# Nanobody designs against 8-oxo-dGTP diphosphatase

The target was 8-oxo-dGTP diphosphatase from Gammaproteobacteria.

Target sequence: MDLIRSVAWLHVENNKILCVRTKGKDKFYIPGGKIDQGENSTAALLREINEELGVTLDENSILPATTITAIAHDDSAGRDVEMQCFFAQYSGSISENSEIEEIKWVGSEFQEICAPAAQLAIEFLAQHHKIRI

Starting nanobody, with both chains numbered sequentially: QVQLVETGGGLVQPGGSLKLSCAASGSTSGIESMGWYRQAPGKQRELVATMLSDGSTYSEDSVKGRFTISRDNAKNTVYLQMNSLKPEDTAVYYCNALVKRGYLRSYWGQGTQVTVSS

Predicted complex (target, then binder):
């Protein structure tokens, strides 16, 4: 099975979800990234979020939320992408780090500005009463 | 894989009522939630009401007390009973289903028009 595994942080404040946009891209996505070889989901989440946002997630607060798949696309390898989503508390100040050009707290505008996987994550949050949109 | 068909829209006078239906067909095992959204011209699509697989429901404040989501347990069908309709309820109403079969997937219906005008 040829599957790309990734992790994402579902972080909600004031009825909006934290999203990021990578330099050179026009859509927002949920903060996170690929799980490295030999790395478990928790380690990947902590690393990616620290790299992207400069914060430290509280490992003991990490809770699974849902797992989302991106539909196989024009990738010559034909791989599906698995995005494991988590809730977590954090310490530090959120800031644009690494490849991130913009941080945005996203609400009802998500269908216009977010990538498909982020849209699905927001639908999940809304339909499970975690945010109001 | 999952097809959603909305019915029940139409033209109604202010203060009137409509009942929308959303029937899910196809590979419907694993539906974890179904919801009603609406989109008025020039506006963003907004969640109106949701039903989780455990039967719990939620309605947005703007429609609370006027709209009620329900389901037929024997069918993969949810309903939106809309009472005391106002012109600002005019929109295309869409059904959404979140389906978990290993992974979470989202399916949308085609929408049904609700118009509230005298």
């Amino acid at each position: 099975m040829d599957l790309i595994r990734s992790v994402a942080w579902l972080h909600v404040e004031n009825n909006k979800i934290l999203c990021v946009r990578t330099k050179g891209k026009d859509k927002f996505y949920i903060p996170g990234g690929k799980i490295d070889q030999g790395e478990n989901s928790t380690a990947a989440l902590l690393r990616e979020i620290n790299e992207e946002l400069g914060v430290t997630l509280d490992e003991n607060s990490i809770l699974p939320a849902t797992t989302i798949t991106a539909i196989a696309h024009d990738d010559s390898a034909g791989r599906d992408v698995e995005m494991q989503c988590f809730f977590a508390q954090y310490s530090g100040s959120i800031s644009e780090n690494s490849e991130i050009e913009e941080i945005k707290w996203v609400g009802s505008e998500f269908q216009e500005i977010c990538a498909p996987a982020a849209q699905l994550a927001i639908e999940f949050l809304a339909q499970h009463h975690k945010i109001r949109i | 894989q999952v097809q959603l068909v909305e019915t029940g829209g139409g033209l109604v006078q202010p203060g009137g009522s409509l009942k929308l239906s959303c029937a899910a067909s196809g590979s419907t095992s694993g539906i974890e939630s179904m919801g009603w959204y609406r989109q008025a011209p020039g506006k963003q699509r907004e969640l109106v009401a949701t039903m989780l697989s455990d039967g719990s429901t939620y309605s947005e404040d703007s429609v609370k007390g006027r709209f009620t989501i329900s389901r037929d347990n024997a069918k993969n069908t949810v309903y939106l009973q809309m009472n005391s309709l106002k012109p600002e309820d005019t929109a295309v109403y869409y059904c959404n289903a979140l389906v978990k079969r290993g992974y979470l997937r989202s399916y949308w219906g085609q929408g049904t028009q609700v118009t509230v005008s005298s």

Nothing was measured in the laboratory: every structure and every effect on binding is a model's prediction.

## E32→L and G102→P

The predicted effect of E32→L and G102→P on binding was strongly negative relative to the starting nanobody, which remained the reference, or best design so far. E32 in CDR1 had hydrogen-bonded to target H128, which a leucine side chain cannot do. G102 in CDR3 had no stable contact, but proline may have restricted the loop. The model could not place this design reliably, so its new contacts were unknown.

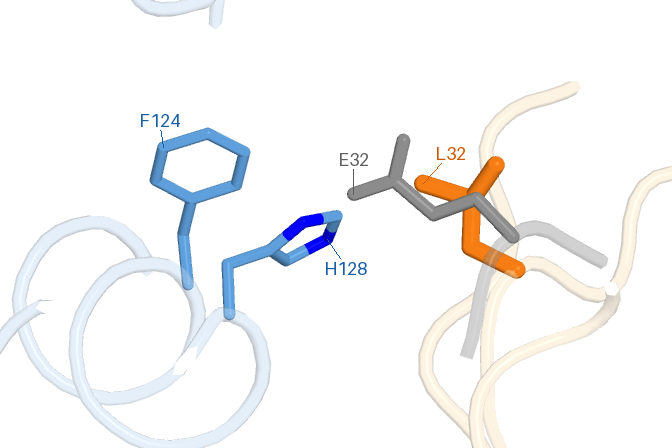
E32→L near target F124 and H128, with old side chains gray, new ones orange and target residues blue. Only one of the repeated predictions is pictured each time, with dashes for its possible hydrogen bonds; the text counts only contacts that most of the models share.

## N96→R and L104→F

In the prediction, the N96→R and L104→F variant fell far short of the reference. In CDR3, N96 had only grazed target E123 and Q127, while L104 lay against I68, L120 and F124 and formed a backbone hydrogen bond with T67. Both replacements were bulkier and may have crowded the interface, though no dependable complex emerged to show it.

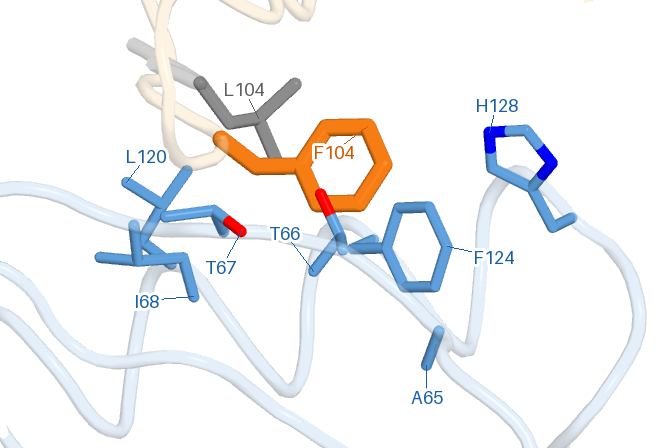
L104→F overlaid on the reference pose, near target T67, I68, L120 and F124.

## S33→D, Y103→R and R105→S

Per the model, S33→D, Y103→R and R105→S probably lowered affinity. S33 in CDR1 had hydrogen-bonded to target Q127. In CDR3, Y103 had covered target T67, I68 and T69 and hydrogen-bonded to E82, whereas R105 was peripheral. Putting charges at two established contacts may have been costly, but the binder's placement was uncertain.

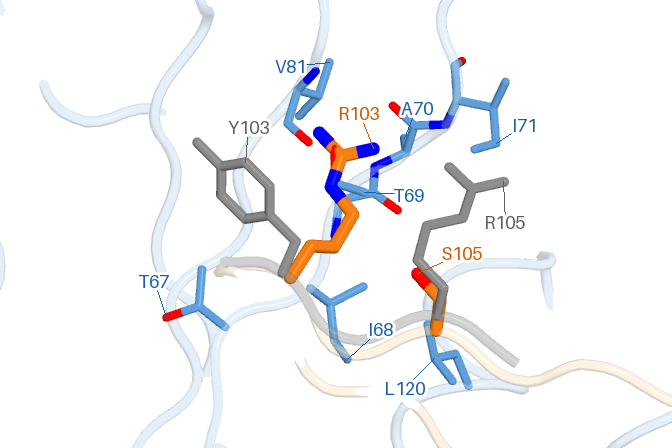
Y103→R and R105→S overlaid on the reference pose, near target T67 to I71 and L120.

## L52→I and S106→T

Under L52→I and S106→T, the modelled interface became much weaker. L52 in CDR2 had rested against target H128, and S106 in CDR3 had hydrogen-bonded to target E123. Both mutations kept the chemistry but added branching beside the backbone, which may have fitted poorly. No trustworthy pose was available to check this.

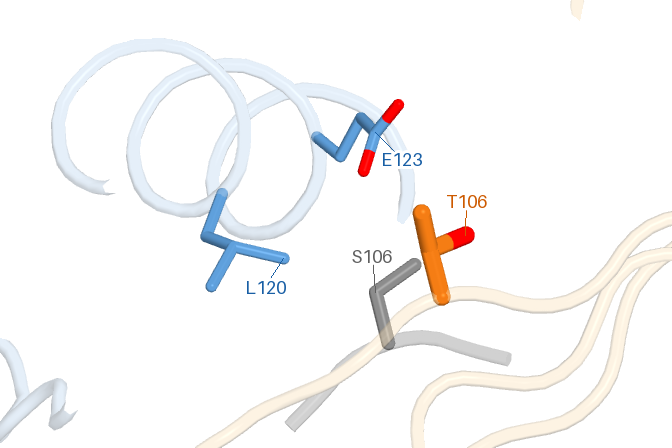
S106→T beside target L120 and E123.

## L98→G and Y103→I

The computed effect of L98→G and Y103→I was a large loss of binding. L98 in CDR3 had sat against E123, F124 and Q127 on a target helix. Glycine removed that side chain, and isoleucine lacked the ring and hydroxyl that Y103 presented to the target's strands. Lost contact surface was a plausible cause, although the pose was unresolved.

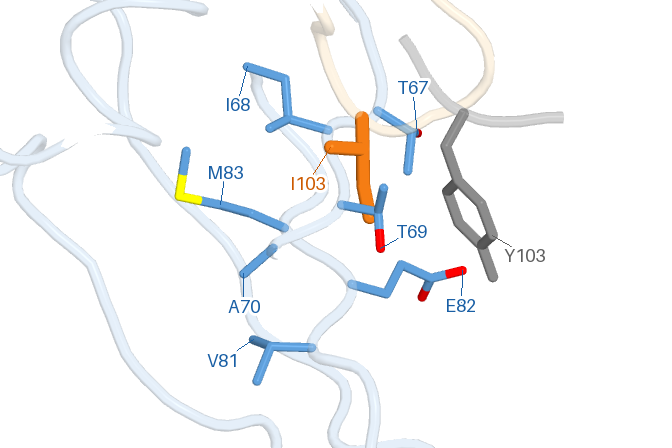
Y103→I overlaid on the reference pose, near target T67 to T69 and E82.

## Y103→F and S106→A

The Y103→F and S106→A variant was predicted to bind far less well than the reference. Each mutation deleted a hydroxyl that had bonded to a target glutamate, E82 for Y103 and E123 for S106. The model found no convincing arrangement, and the two deletions could not be weighed separately.

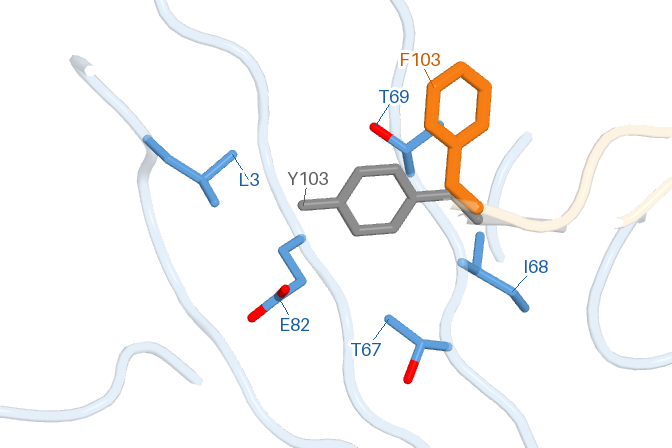
Y103→F overlaid on the reference pose, near target T67 to T69 and E82.

## L52→A and Y103→F

According to the model, L52→A and Y103→F probably cut affinity sharply. Binder S106 was intact this time, but the hydroxyl facing target E82 was again missing, and alanine offered less surface to target H128. Either loss could have mattered, and the binding mode was undetermined.

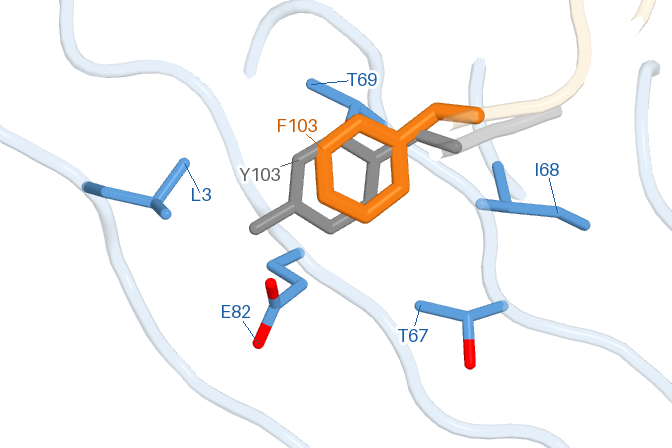
Y103→F with target L3, T67, I68, T69 and E82.

## E32→R, L98→R and Y103→R

With E32→R, L98→R and Y103→R, the predicted interface weakened greatly. Three long, positive side chains replaced the binder's partners for target H128, F124 and E82. Acidic target residues lay nearby, but arginine needs room and suitable geometry to pair with them, and no reliable complex showed such pairing.

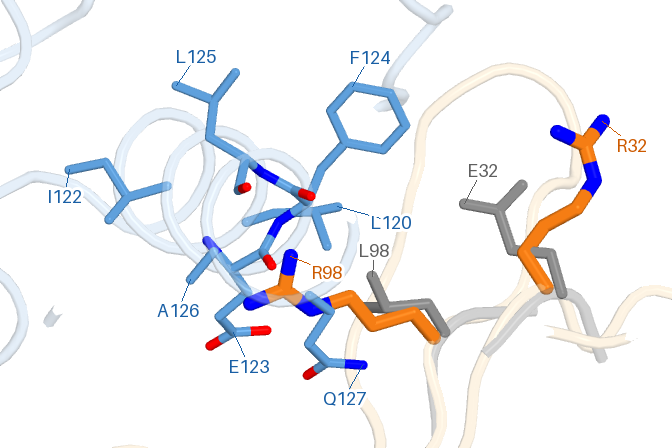
L98→R and E32→R overlaid on the reference pose, near target E123, F124 and Q127.

## G35→A, Y58→N and L104→V

The predicted effect of G35→A, Y58→N and L104→V on binding was positive, and this design became the reference with all three mutations. In CDR1, A35 made firm contact with target Q127, which glycine had only brushed. In CDR2, N58 kept tyrosine's contact with target H129 and added a hydrogen bond.

V104 retained target I68 but gave up L120 and F124, and its backbone hydrogen bond moved from T67 to T69. Valine favors extended backbones, which may have suited pairing with this strand. Elsewhere, binder E32 lost its hydrogen bond to target H128, and binder L47 its backbone bond to target I133. No single mutation could be credited with the gain.

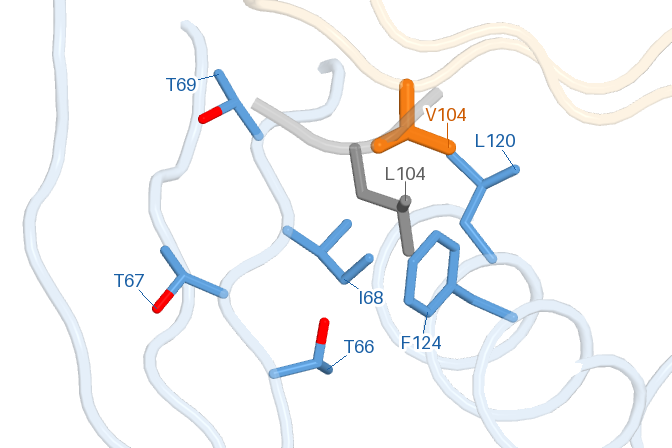
L104→V among target T67, I68, T69, L120 and F124.

## S33→T and K100→L

The S33→T and K100→L variant greatly underperformed the reference in predicted binding, and it docked differently. Where S33 had hydrogen-bonded to target Q127, T33 bonded to the backbone of P64 and touched A65. K100 in CDR3 had no lasting partner, whereas L100 met target F87 and H128. The new hydrophobic side chain may have encouraged a poorer alternative arrangement.

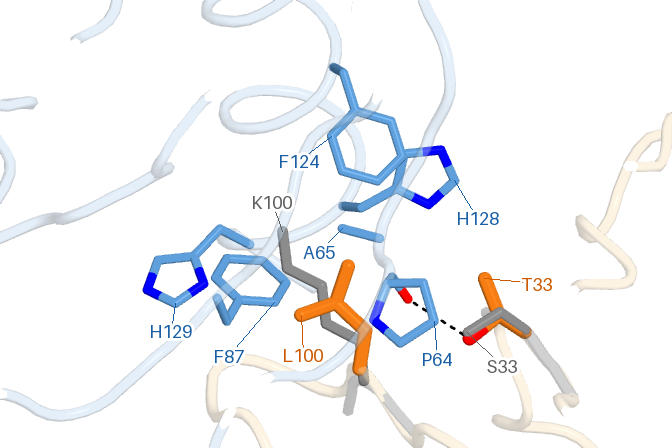
K100→L and S33→T near target P64, A65, F87 and H128, with the old binder overlaid on the new pose.

## L98→F and Y103→F

Per the model, L98→F and Y103→F probably reduced affinity a great deal. L98 had fitted against target F124 and Q127, where a rigid ring may have been too large. Y103 touched only target T69 in this reference, so a lost bond to E82 could not explain the result. The new pose was too uncertain to interpret.

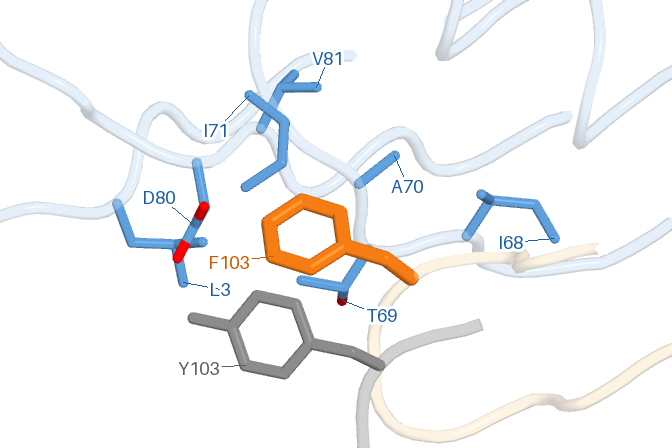
Y103→F overlaid on the reference pose, near target T69, I71 and D80.

## S33→G, L98→V and S106→T

Under S33→G, L98→V and S106→T, the computed interface became far weaker. Glycine removed the hydroxyl bonded to target Q127, valine shortened the reach toward F124, and threonine added a methyl where serine met L120 and E123. All three altered contacts with the same target helix, which may explain why the model could not settle on a placement.

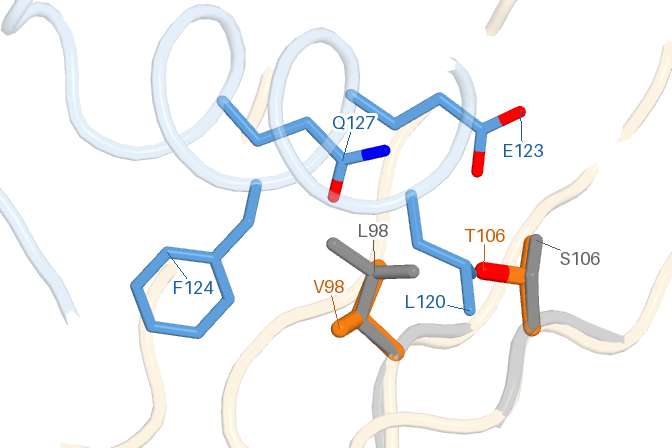
L98→V and S106→T overlaid on the reference pose, near target L120, E123, F124 and Q127.

## E32→H, T50→H and R105→K

The modelled effect of E32→H, T50→H and R105→K on binding was strongly negative. E32 had lain against target H128 and T50, in CDR2, against Q127, while R105 scarcely reached L120. The histidine rings changed two direct contacts and seemed likelier causes than the conservative lysine, but no credible structure supported that inference.

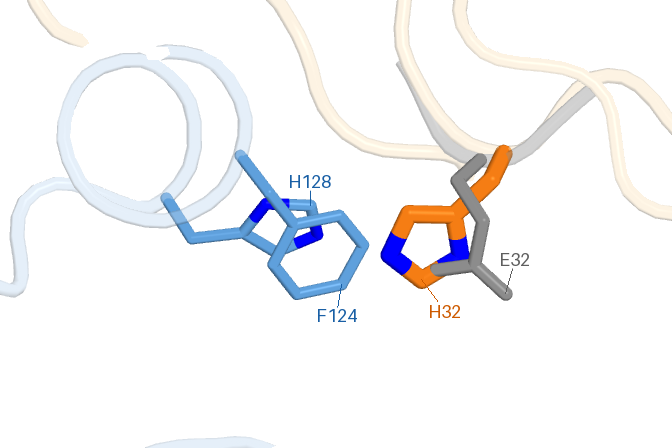
E32→H overlaid on the reference pose, near target F124 and H128.

## L98→R and Y103→R

The L98→R and Y103→R variant trailed the reference in predicted binding. R98 kept target F124, lost Q127 and hydrogen-bonded to the backbone of L120. R103 kept T69, reached I71 and formed a salt bridge with D80. Binder K100 also gained a bond to the backbone of target T67.

However, binder A35 lost contact with target Q127, and binder R45 with target Q111. The new polar bonds apparently did not repay those losses and the cost of partly burying two charges.

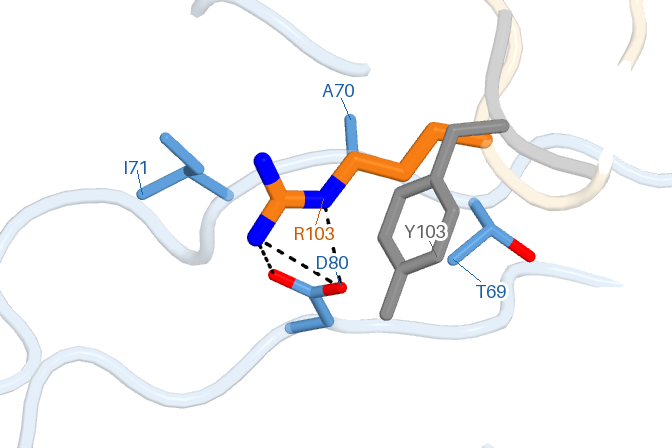
Y103→R beside target T69, A70, I71 and D80.

## N58→Y and S59→F

Per the model, N58→Y and S59→F probably boosted affinity, and both were carried into the new reference. The restored Y58 lay against target H129 without asparagine's hydrogen bond, suggesting that bond was dispensable. Neither serine nor phenylalanine at CDR2 position 59 held a contact, so any contribution there was probably indirect.

Binder E32 regained its hydrogen bond to target H128, and framework R45 gained one to target Q111. Contacts at the mutated positions did not by themselves explain the improvement.

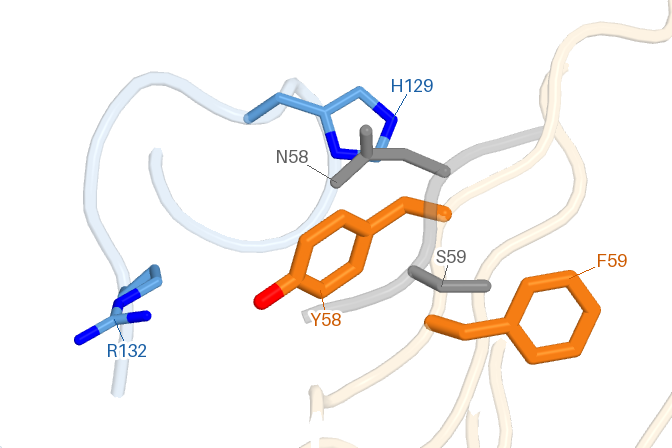
N58→Y and S59→F near target H129 and R132.

## T50→A, Y58→F and G102→D

With T50→A, Y58→F and G102→D, the predicted interface became much weaker and the binder changed pose. T50 and Y58 had contacted target Q127 and H129, but A50 only skimmed P64, and F58 lay against P64 and F86. G102 had been marginally close to target T67, while D102 found no stable partner. Removing two hydroxyls or stiffening CDR3 may have disfavored the original arrangement.

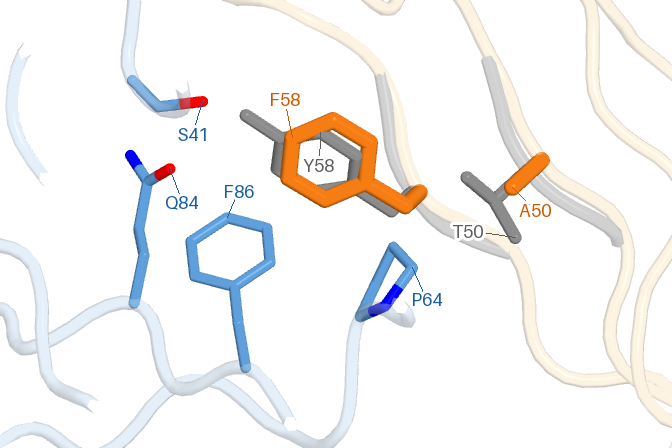
Y58→F and T50→A near target P64 and F86, with the old binder overlaid on the new pose.

## T50→H, L52→Q and L98→M

The predicted effect of T50→H, L52→Q and L98→M on binding was negative. H50 kept target Q127 and added a hydrogen bond to H129. Q52 bonded to the backbone of Q127, which leucine had hardly reached. M98 kept F124 but exchanged Q127 for E123.

Binder L47 recovered its backbone bond to target I133, but binder E32, R45 and N96 lost hydrogen bonds to target H128, Q111 and Q127, respectively. The new bonds seemed to come at the expense of existing ones.

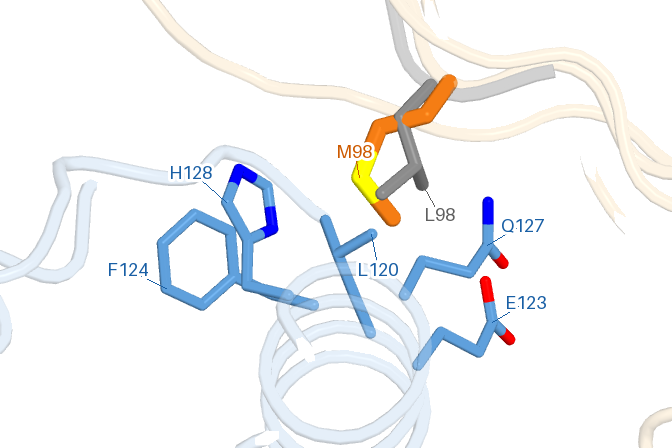
L98→M beside target L120, E123, F124, Q127 and H128.

## The final design

The best design came from the N58→Y and S59→F step and differed from the start by G35→A, S59→F and L104→V. It was predicted to bind far better than the starting nanobody, with moderate confidence in the modelled interface.

Final sequence: QVQLVETGGGLVQPGGSLKLSCAASGSTSGIESMAWYRQAPGKQRELVATMLSDGSTYFEDSVKGRFTISRDNAKNTVYLQMNSLKPEDTAVYYCNALVKRGYVRSYWGQGTQVTVSS

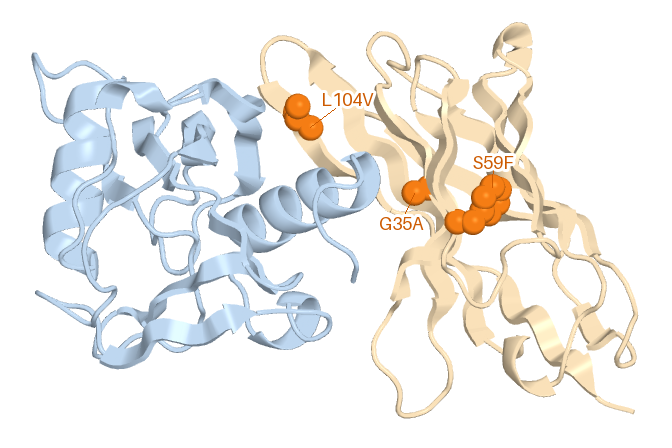
The final complex, with the target pale blue, the binder pale orange and side chains that differ from the start as orange spheres.

## What the predictions favored

The predictions favored a close fit around target Q127, with hydrogen bonds from binder S33, Y37 and N96 and contacts from small A35 and T50 and aliphatic L47 and L98. Along the same helix, they favored a small hydroxyl at binder 106 and tryptophan at 108 facing E123, and glutamate at 32 facing H128. Binder Y58 covered target H129 just beyond it.

On the target's strands, the preferred design had a compact valine at binder 104, its backbone paired with T67 and T69, and a tyrosine at 103 bonded to E82. The framework contributed polar anchors: Q44 to target S108, R45 to Q111 and D61 in a salt bridge with R132.

The predictions argued against combinations that replaced binder E32, S33, T50, L98, Y103 or S106, or the glycine at 102, even when they added a salt bridge or hydrogen bonds. Because mutations always came in groups, these were cautions about positions rather than proof against any single substitution.